User: The target is an Imm8 family immunity protein from Alphaproteobacteria.

Target sequence: MKAEIKRFCIWDDHSQQFYPEDPEYFFAMVDMDIGPADSEGGDIFTLMVCTPRWFEENIMTSRPDEPTHETVRKNIFGRHYLFVHTYDEDEIEKEVQWIVDRVKGKDWGEIAPRLSRYFGWEYEDYNQYGGLPASF

Starting minibinder: GMTREEVLEAIRELTENFINNMEALAEFAEEVASSEEPYKSDETEIEINYMWITRRFPLLLERLFKALEAVQ

Folding the sequences together gives this model.
């Protein structure tokens, strides 16, 4: 069985292209429908995409509002992130397509869990992002 | 396929999960806002989780409504 991307969308604006002001400093969310190539529909998968500079400054480094307080650095598991050097929607889609094309299985029950190694699968916990407590 | 009752229960569970997740996020945001030294990384985490929760709920709900139509 082969998987197929049925829908690929970056950011919340369904009708607008996402363009970061600085293509080397951004965060975006990708929503996808991925399912069996020989049927309609699929499961929802989500991917966070950012540049290493953005991730360092916004996730791994906490700067206090007060200039006299220390900058705190955090260790973070980067689950369901694609790190890119610069924003290029076509290259982001190519990276996702490469994974989807490579994942094989006898049925969807084998393929979907393997895709979840890379993308946030809809049957995963709703709150497994951003270092927030797992209770979300 | 799912029965009509199963689809309705899934809608109820999805809605409850959305409410619970939004309440938990609001509690975390209040904790961050009351901090003497709020950090940008905490504010970023709030924004990412807000986007995650609010983006997935409409998509999942739409799929369940389509399933409900299929079993009528």
């Amino acid at each position: 069985m082969k998987a197929e991307i049925k829908r690929f969308c970056i950011w919340d604006d369904h009708s607008q292209q996402f363009y970061p002001e600085d293509p080397e400093y951004f965060f975006a969310m990708v929503d996808m429908d991925i399912g069996p190539a020989d049927s309609e529909g699929g499961d929802i998968f989500t991917l966070m995409v950012c540049t290493p500079r953005w991730f360092e400054e916004n996730i791994m480094t906490s700067r206090p509002d007060e200039p006299t307080h220390e900058t705190v650095r955090k260790n973070i598991f980067g689950r369901h992130y694609l790190f890119v050097h610069t924003y290029d929607e076509d290259e982001i889609e190519k990276e996702v397509q490469w994974i989807v094309d490579r994942v094989k299985g006898k049925d969807w029950g084998e393929i979907a869990p393997r895709l979840s190694r890379y993308f946030g699968w809809e049957y995963e916990d709703y709150n497994q992002y951003g270092g927030l407590p797992a209770s979300f | 396929g799912m029965t009509r009752e199963e689809v309705l229960e899934a809608i109820r569970e999805l809605t409850e999960n959305f409410i619970n997740n939004m309440e938990a996020l609001a509690e975390f945001a209040e904790e961050v806002a009351s901090s003497e030294e709020p950090y940008k990384s905490d504010e970023t985490e709030i924004e990412i989780n807000y986007m995650w929760i609010t983006r997935r709920f409409p998509l999942l709900l739409e799929r369940l409504f389509k399933a409900l139509e299929a079993v009528q």

Expert: All structures and effects on binding here are computed rather than measured, with each outcome reflecting how a structure prediction model rates the interface.

User: What does the first round, binder Glu47 to Arg, do?

Expert: The modelled interface improves greatly. Glu47, on the binder's second helix, has no steady partner, whereas Arg lies against target Asp13 and forms a salt bridge. Binder Met51 also gains contact with that aspartate. A positive charge probably suits this acidic loop better than a negative one. This design becomes the parent.

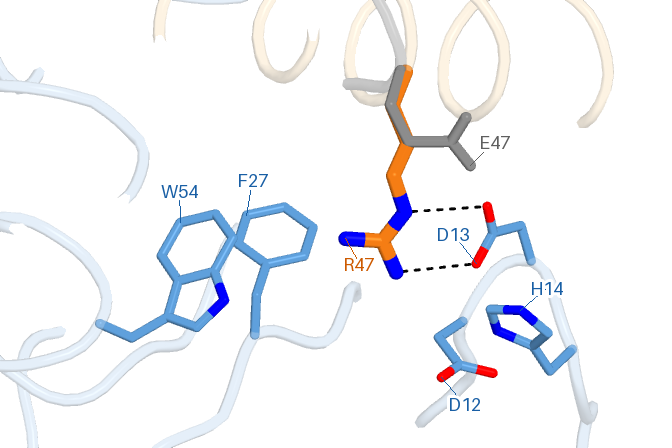
Binder Glu47 to Arg, with the old side chain gray, the new one orange, and target residues including Asp12 and Asp13 blue. Each close-up shows one of several predicted models, with close polar atoms joined by dashes; the description keeps to bonds found in a majority of the models.

User: What about Tyr39 to Ala together with Leu60 to Gln?

Expert: The pair ranks better. In the binder's loop, Tyr39 rests on target Ser62 and Arg63, while Ala only grazes the serine. On the second helix, Gln60 trades leucine's packing against target Ile44 and Glu122 for a hydrogen bond to that glutamate. The pose also shifts, and binder Glu45 pairs with target Arg63. Neither replacement can take sole credit, and both are carried forward.

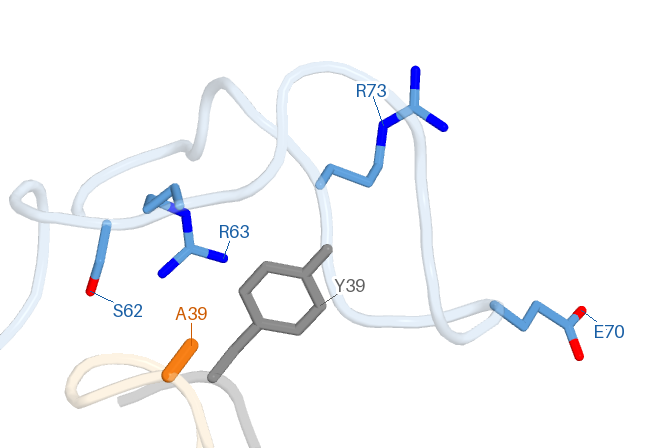
Binder Tyr39 to Ala, beside target Ser62 and Arg63.

User: And Ala39 to Asp with Met51 to Val?

Expert: That is a large predicted loss. In the parent, Ala39 hardly reaches the target, but Met51, on the second helix, nestles among target Trp11, Asp12, Asp13, Phe27 and Met29. The variant cannot be placed reliably, so there are no new contacts to interpret, and this round cannot separate the two replacements.

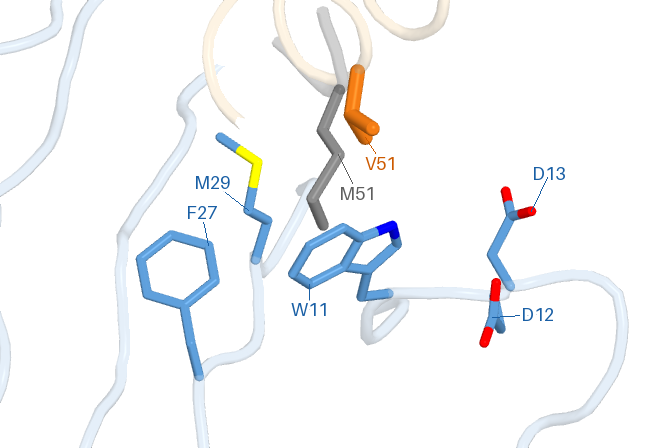
Binder Met51 to Val, near target Trp11, Phe27 and Met29.

User: How does Leu59 to Phe fare?

Expert: It ranks worse than the parent. Both side chains reach from the second helix to target Arg7, but with Phe, binder Arg55 loses its packing and salt bridge with target Asp31. The bulkier ring may disturb that neighbouring pair.

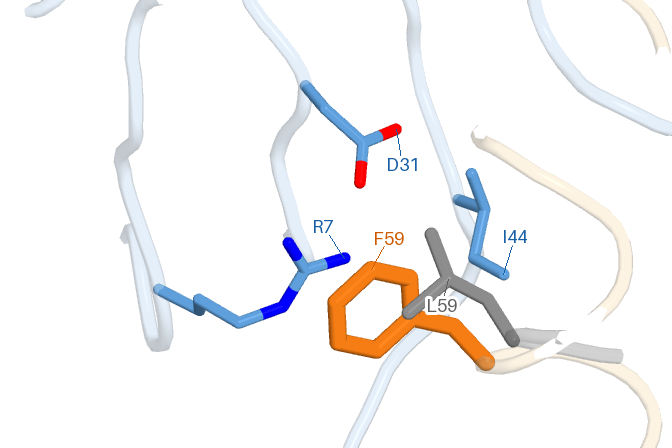
Binder Leu59 to Phe, with target Arg7, Asp31 and Ile44.

User: What happens with Glu13 to Gln, on the binder's first helix?

Expert: The ranking is essentially unchanged, so the parent stays. Glu brushes target Gly130 and Gly131, and Gln brushes target Leu132. With so little contact, the charge seems to matter little.

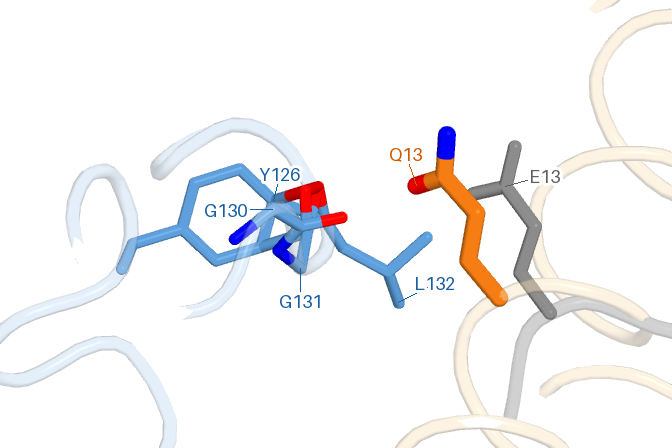
Binder Glu13 to Gln, near target Gly130, Gly131 and Leu132.

User: What does Met51 to Val do alone?

Expert: The modelled interface deteriorates sharply. Val keeps contact with target Asp13 and Met29 but loses Trp11, Asp12 and Phe27. Its short, branched side chain apparently cannot span the surface that flexible methionine covers. This replacement could account for the loss in the third round, though the effect of binder Asp39 remains unknown.

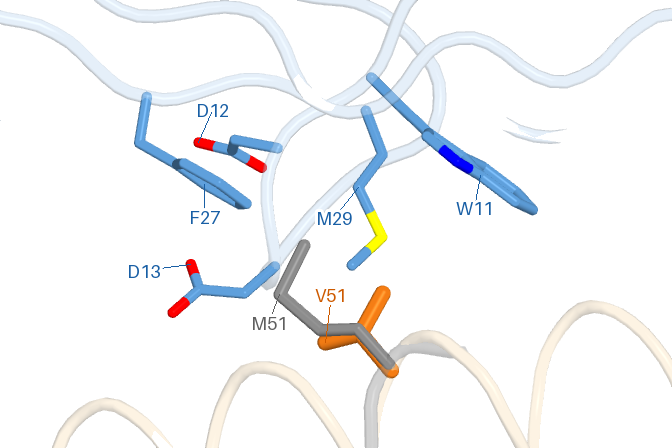
Binder Met51 to Val, among target Trp11, Asp12, Asp13, Phe27 and Met29.

User: How about Asn21 to Asp with Trp52 to Lys?

Expert: The pair ranks about level with the parent and is not kept. Binder position 21, on the first helix, has no steady contact either way. On the second helix, Trp52 lies against target Met29, Thr46, Met48 and Gly120, and Lys retains the methionines. Its long hydrocarbon stem may partly stand in for the ring.

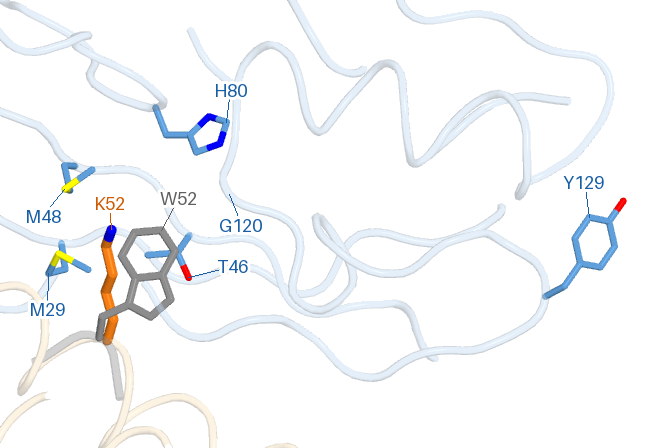
Binder Trp52 to Lys, with target Met29, Thr46, Met48 and Gly120.

User: What comes of Arg56 to Asn plus Gln60 to Ile?

Expert: The design ranks far worse. Arg56, on the second helix, hydrogen bonds to target Thr46 and the Gly120 backbone and leans on Glu122. Asn keeps only the Thr46 bond. Binder Ile60 touches target Ile44 but cannot make glutamine's hydrogen bond to Glu122. Losing both links to that glutamate may be the cost, though neither replacement is isolated.

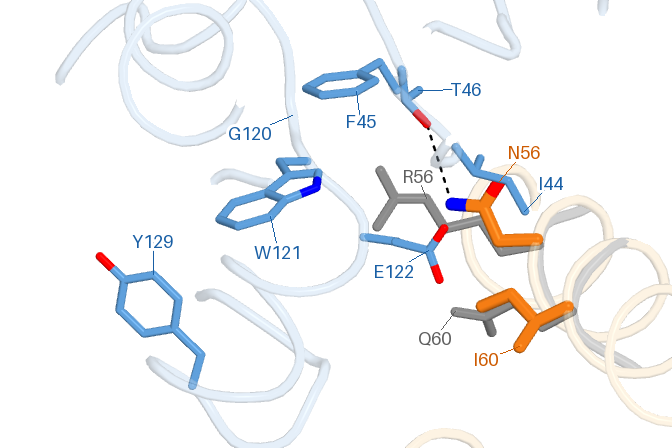
Binder Arg56 to Asn and Gln60 to Ile, with target Ile44, Thr46, Gly120 and Glu122.

User: And Thr44 to Gly with Glu45 to Met?

Expert: A large predicted loss follows. Early in the second helix, Thr44 sits against target Trp54, Asn58 and Ile59 and hydrogen bonds to the Asn58 backbone, while Gly scarcely reaches Asn58. Binder Met45 gives up the salt bridge to target Arg63 for glancing contacts with Ile59 and Ser135. Glycine may also loosen the helix, but either replacement could be responsible.

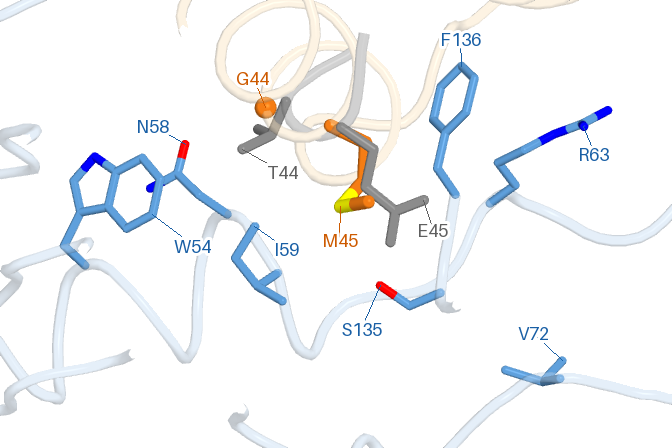
Binder Thr44 to Gly and Glu45 to Met, near target Trp54, Asn58, Ile59 and Arg63.

User: What does Arg55 to His do?

Expert: The modelled interface deteriorates. Arg55, midway along the second helix, rests on target Trp11 and Asp31 and forms a salt bridge with the latter. His keeps the packing and avoids the like charge of target Arg7, but offers Asp31 only a hydrogen bond. The salt bridge appears to be worth more than that relief.

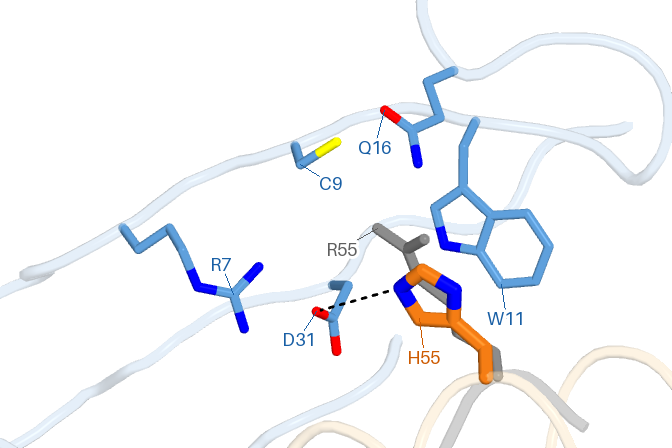
Binder Arg55 to His, with target Arg7, Trp11 and Asp31.

User: What about Met51 to Phe with Arg55 to Lys?

Expert: Together they rank far worse. Phe51 still meets target Trp11 and Met29 but loses Asp12, Asp13 and Phe27. Lys55 touches target Trp11 yet makes no salt bridge to Asp31. Preserving hydrophobicity and charge seems insufficient when the shapes change, though each replacement's share is unclear.

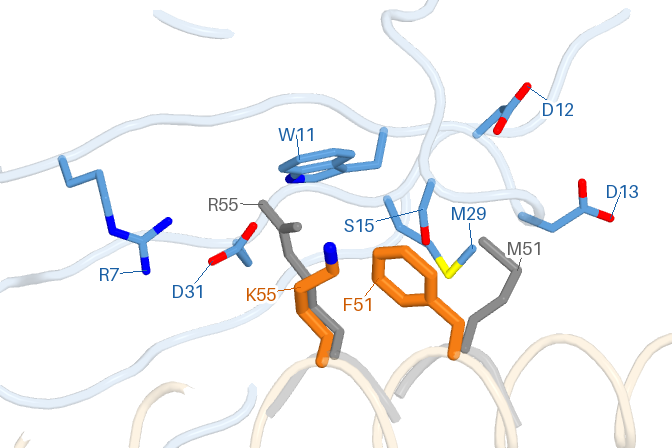
Binder Met51 to Phe and Arg55 to Lys, near target Trp11, Met29 and Asp31.

User: How does Ser41 to Asp turn out?

Expert: It brings a large predicted loss. At the start of the second helix, Ser41 contacts target Ile59. Asp instead meets target Ser62 and forms a salt bridge with target Arg63, while binder Thr44 loses its packing against target Asn58. The new charge pair may come at the expense of a close local fit, but the contacts do not clearly explain so large a drop.

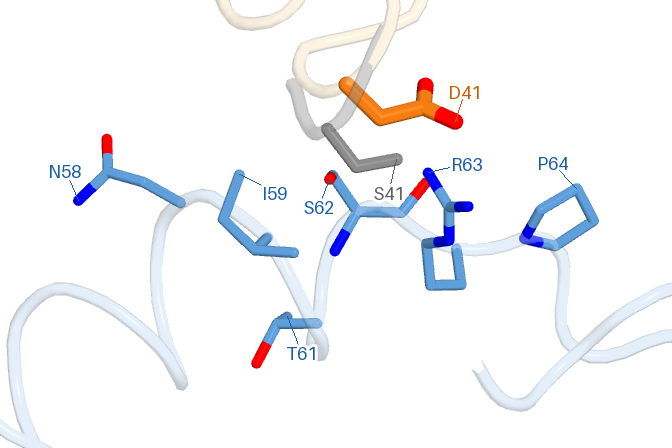
Binder Ser41 to Asp, beside target Ile59, Ser62 and Arg63.

User: And Arg56 to Val?

Expert: That ranks worse. Val loses arginine's hydrogen bonds to target Thr46 and Gly120 and its contact with Glu122, and only skims Ile44 and Thr46. The pose shifts, and binder Trp52 comes away from target Met48 and Gly120. Both reach and hydrogen bonding probably matter, which fits the earlier round with Asn here.

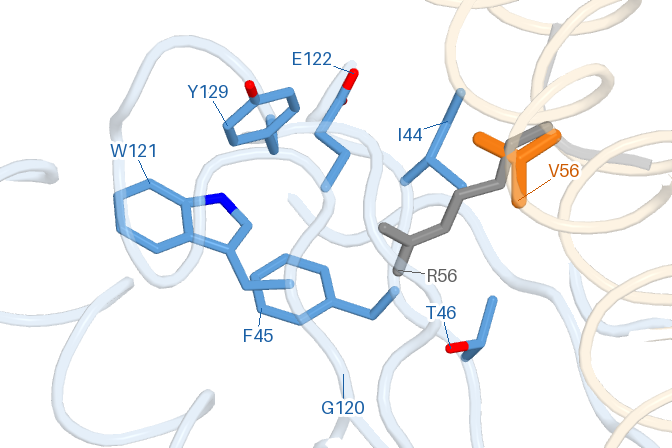
Binder Arg56 to Val, with target Thr46, Gly120 and Glu122.

User: What is the result of Arg55 to Phe?

Expert: The modelled interface deteriorates greatly. The ring touches target Asp31 but loses both the salt bridge and the contact with target Trp11. Unlike His, Phe cannot hydrogen bond to the carboxylate, which may explain its larger cost.

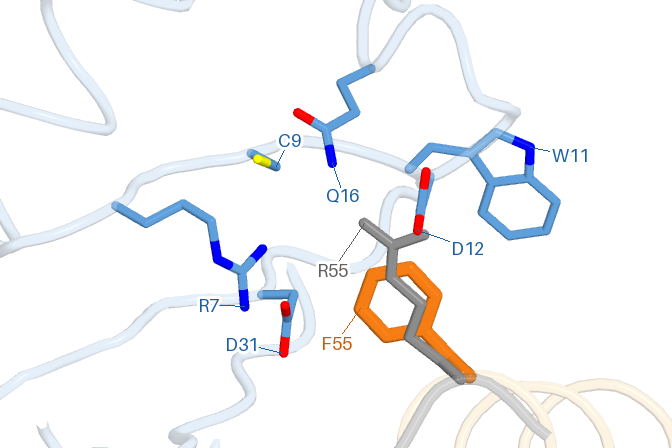
Binder Arg55 to Phe, near target Trp11 and Asp31.

User: How about Gln60 to Phe?

Expert: The predicted loss is large. Phe lies against target Ile44 and Glu122 without glutamine's hydrogen bond. Binder Arg56 also loses contact with target Glu122, and binder Arg63 loses its hydrogen bond to target Tyr123. A bulky nonpolar ring seems to disrupt this polar network.

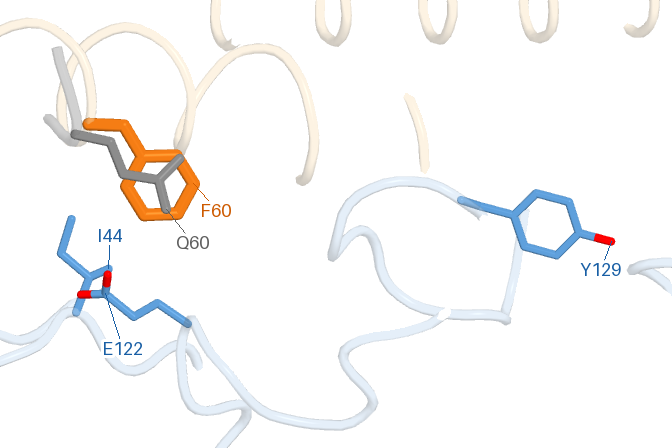
Binder Gln60 to Phe, with target Ile44 and Glu122.

User: What happens with Glu45 to Lys?

Expert: The modelled interface improves. Lys gives up the salt bridge to target Arg63, but hydrogen bonds to the backbones of target Thr71 and Phe136 and rests against Phe136. On the first helix, binder Leu14 and Asn17 gain contacts with target Tyr126, and Asn17 also bonds to target Asn127. The long amine-tipped side chain may help settle the target's C-terminal tail against the binder. This becomes the parent.

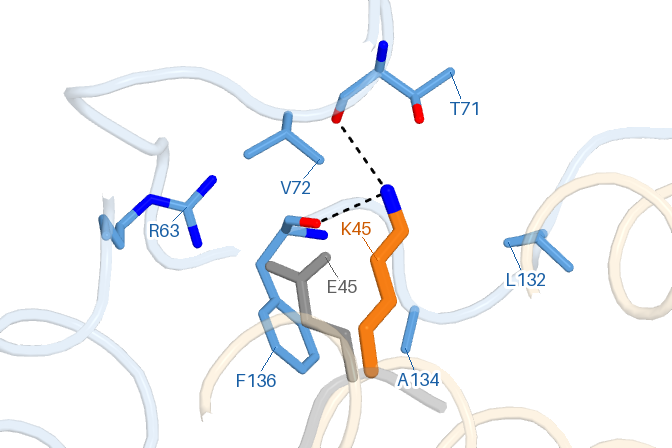
Binder Glu45 to Lys, with target Arg63, Thr71 and Phe136.

User: And Arg55 to Tyr?

Expert: It ranks far worse. In the parent, Arg55 lies on target Trp11, hydrogen bonds to Gln16 and pairs with Asp31. The variant has no dependable pose, so its contacts cannot be read, but losing that salt bridge would fit the other replacements here.

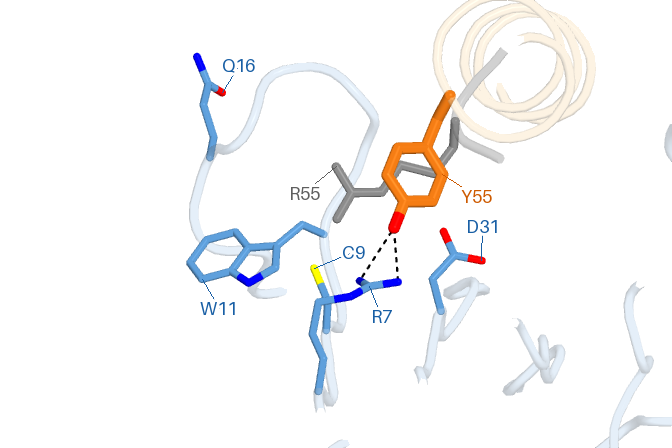
Binder Arg55 to Tyr, near target Trp11, Gln16 and Asp31.

User: Which design is best overall?

Expert: The one carrying Tyr39 to Ala, Glu45 to Lys, Glu47 to Arg and Leu60 to Gln. It ranks far better than the start, and its interface is confidently predicted.

Final sequence: GMTREEVLEAIRELTENFINNMEALAEFAEEVASSEEPAKSDETKIRINYMWITRRFPLQLERLFKALEAVQ

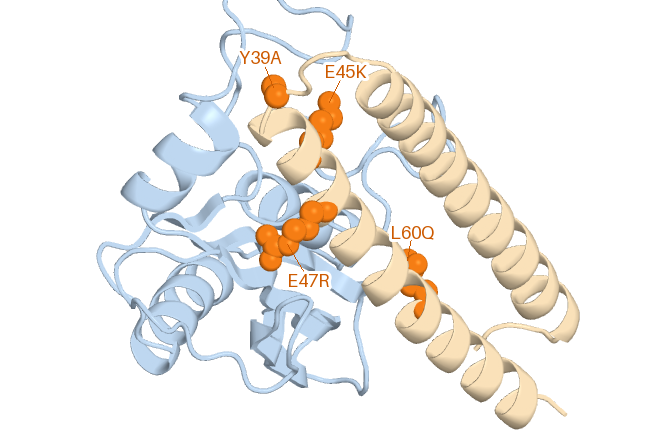
The final complex, with the target pale blue, the binder pale orange, and side chains that differ from the start as orange spheres.

User: So what does this target want from a binder?

Expert: The predictions favor a second helix that meets the target's acidic residues with long, positive or polar side chains. Binder Arg47 pairs with target Asp13, and binder Arg55 with target Asp31, while binder Arg56, Gln60 and Arg63 gather around target Glu122. They also favor flexible Met51 against target Trp11 and Met29, and Lys45 reaching the target's backbone at its C-terminus. Small, polar Ser41 and probably Thr44 suit the patch around target Ile59. Binder Trp52 makes broad contact, although Lys is tolerated there alongside Asn21 to Asp.

On the binder, the predictions argue against Val at 51 or 56, aromatic rings at 55, Phe at 59 or 60, and acidic residues at 41 or 47. An added salt bridge is no guarantee of a predicted gain, so each replacement is best judged together with what its neighbours gain or lose.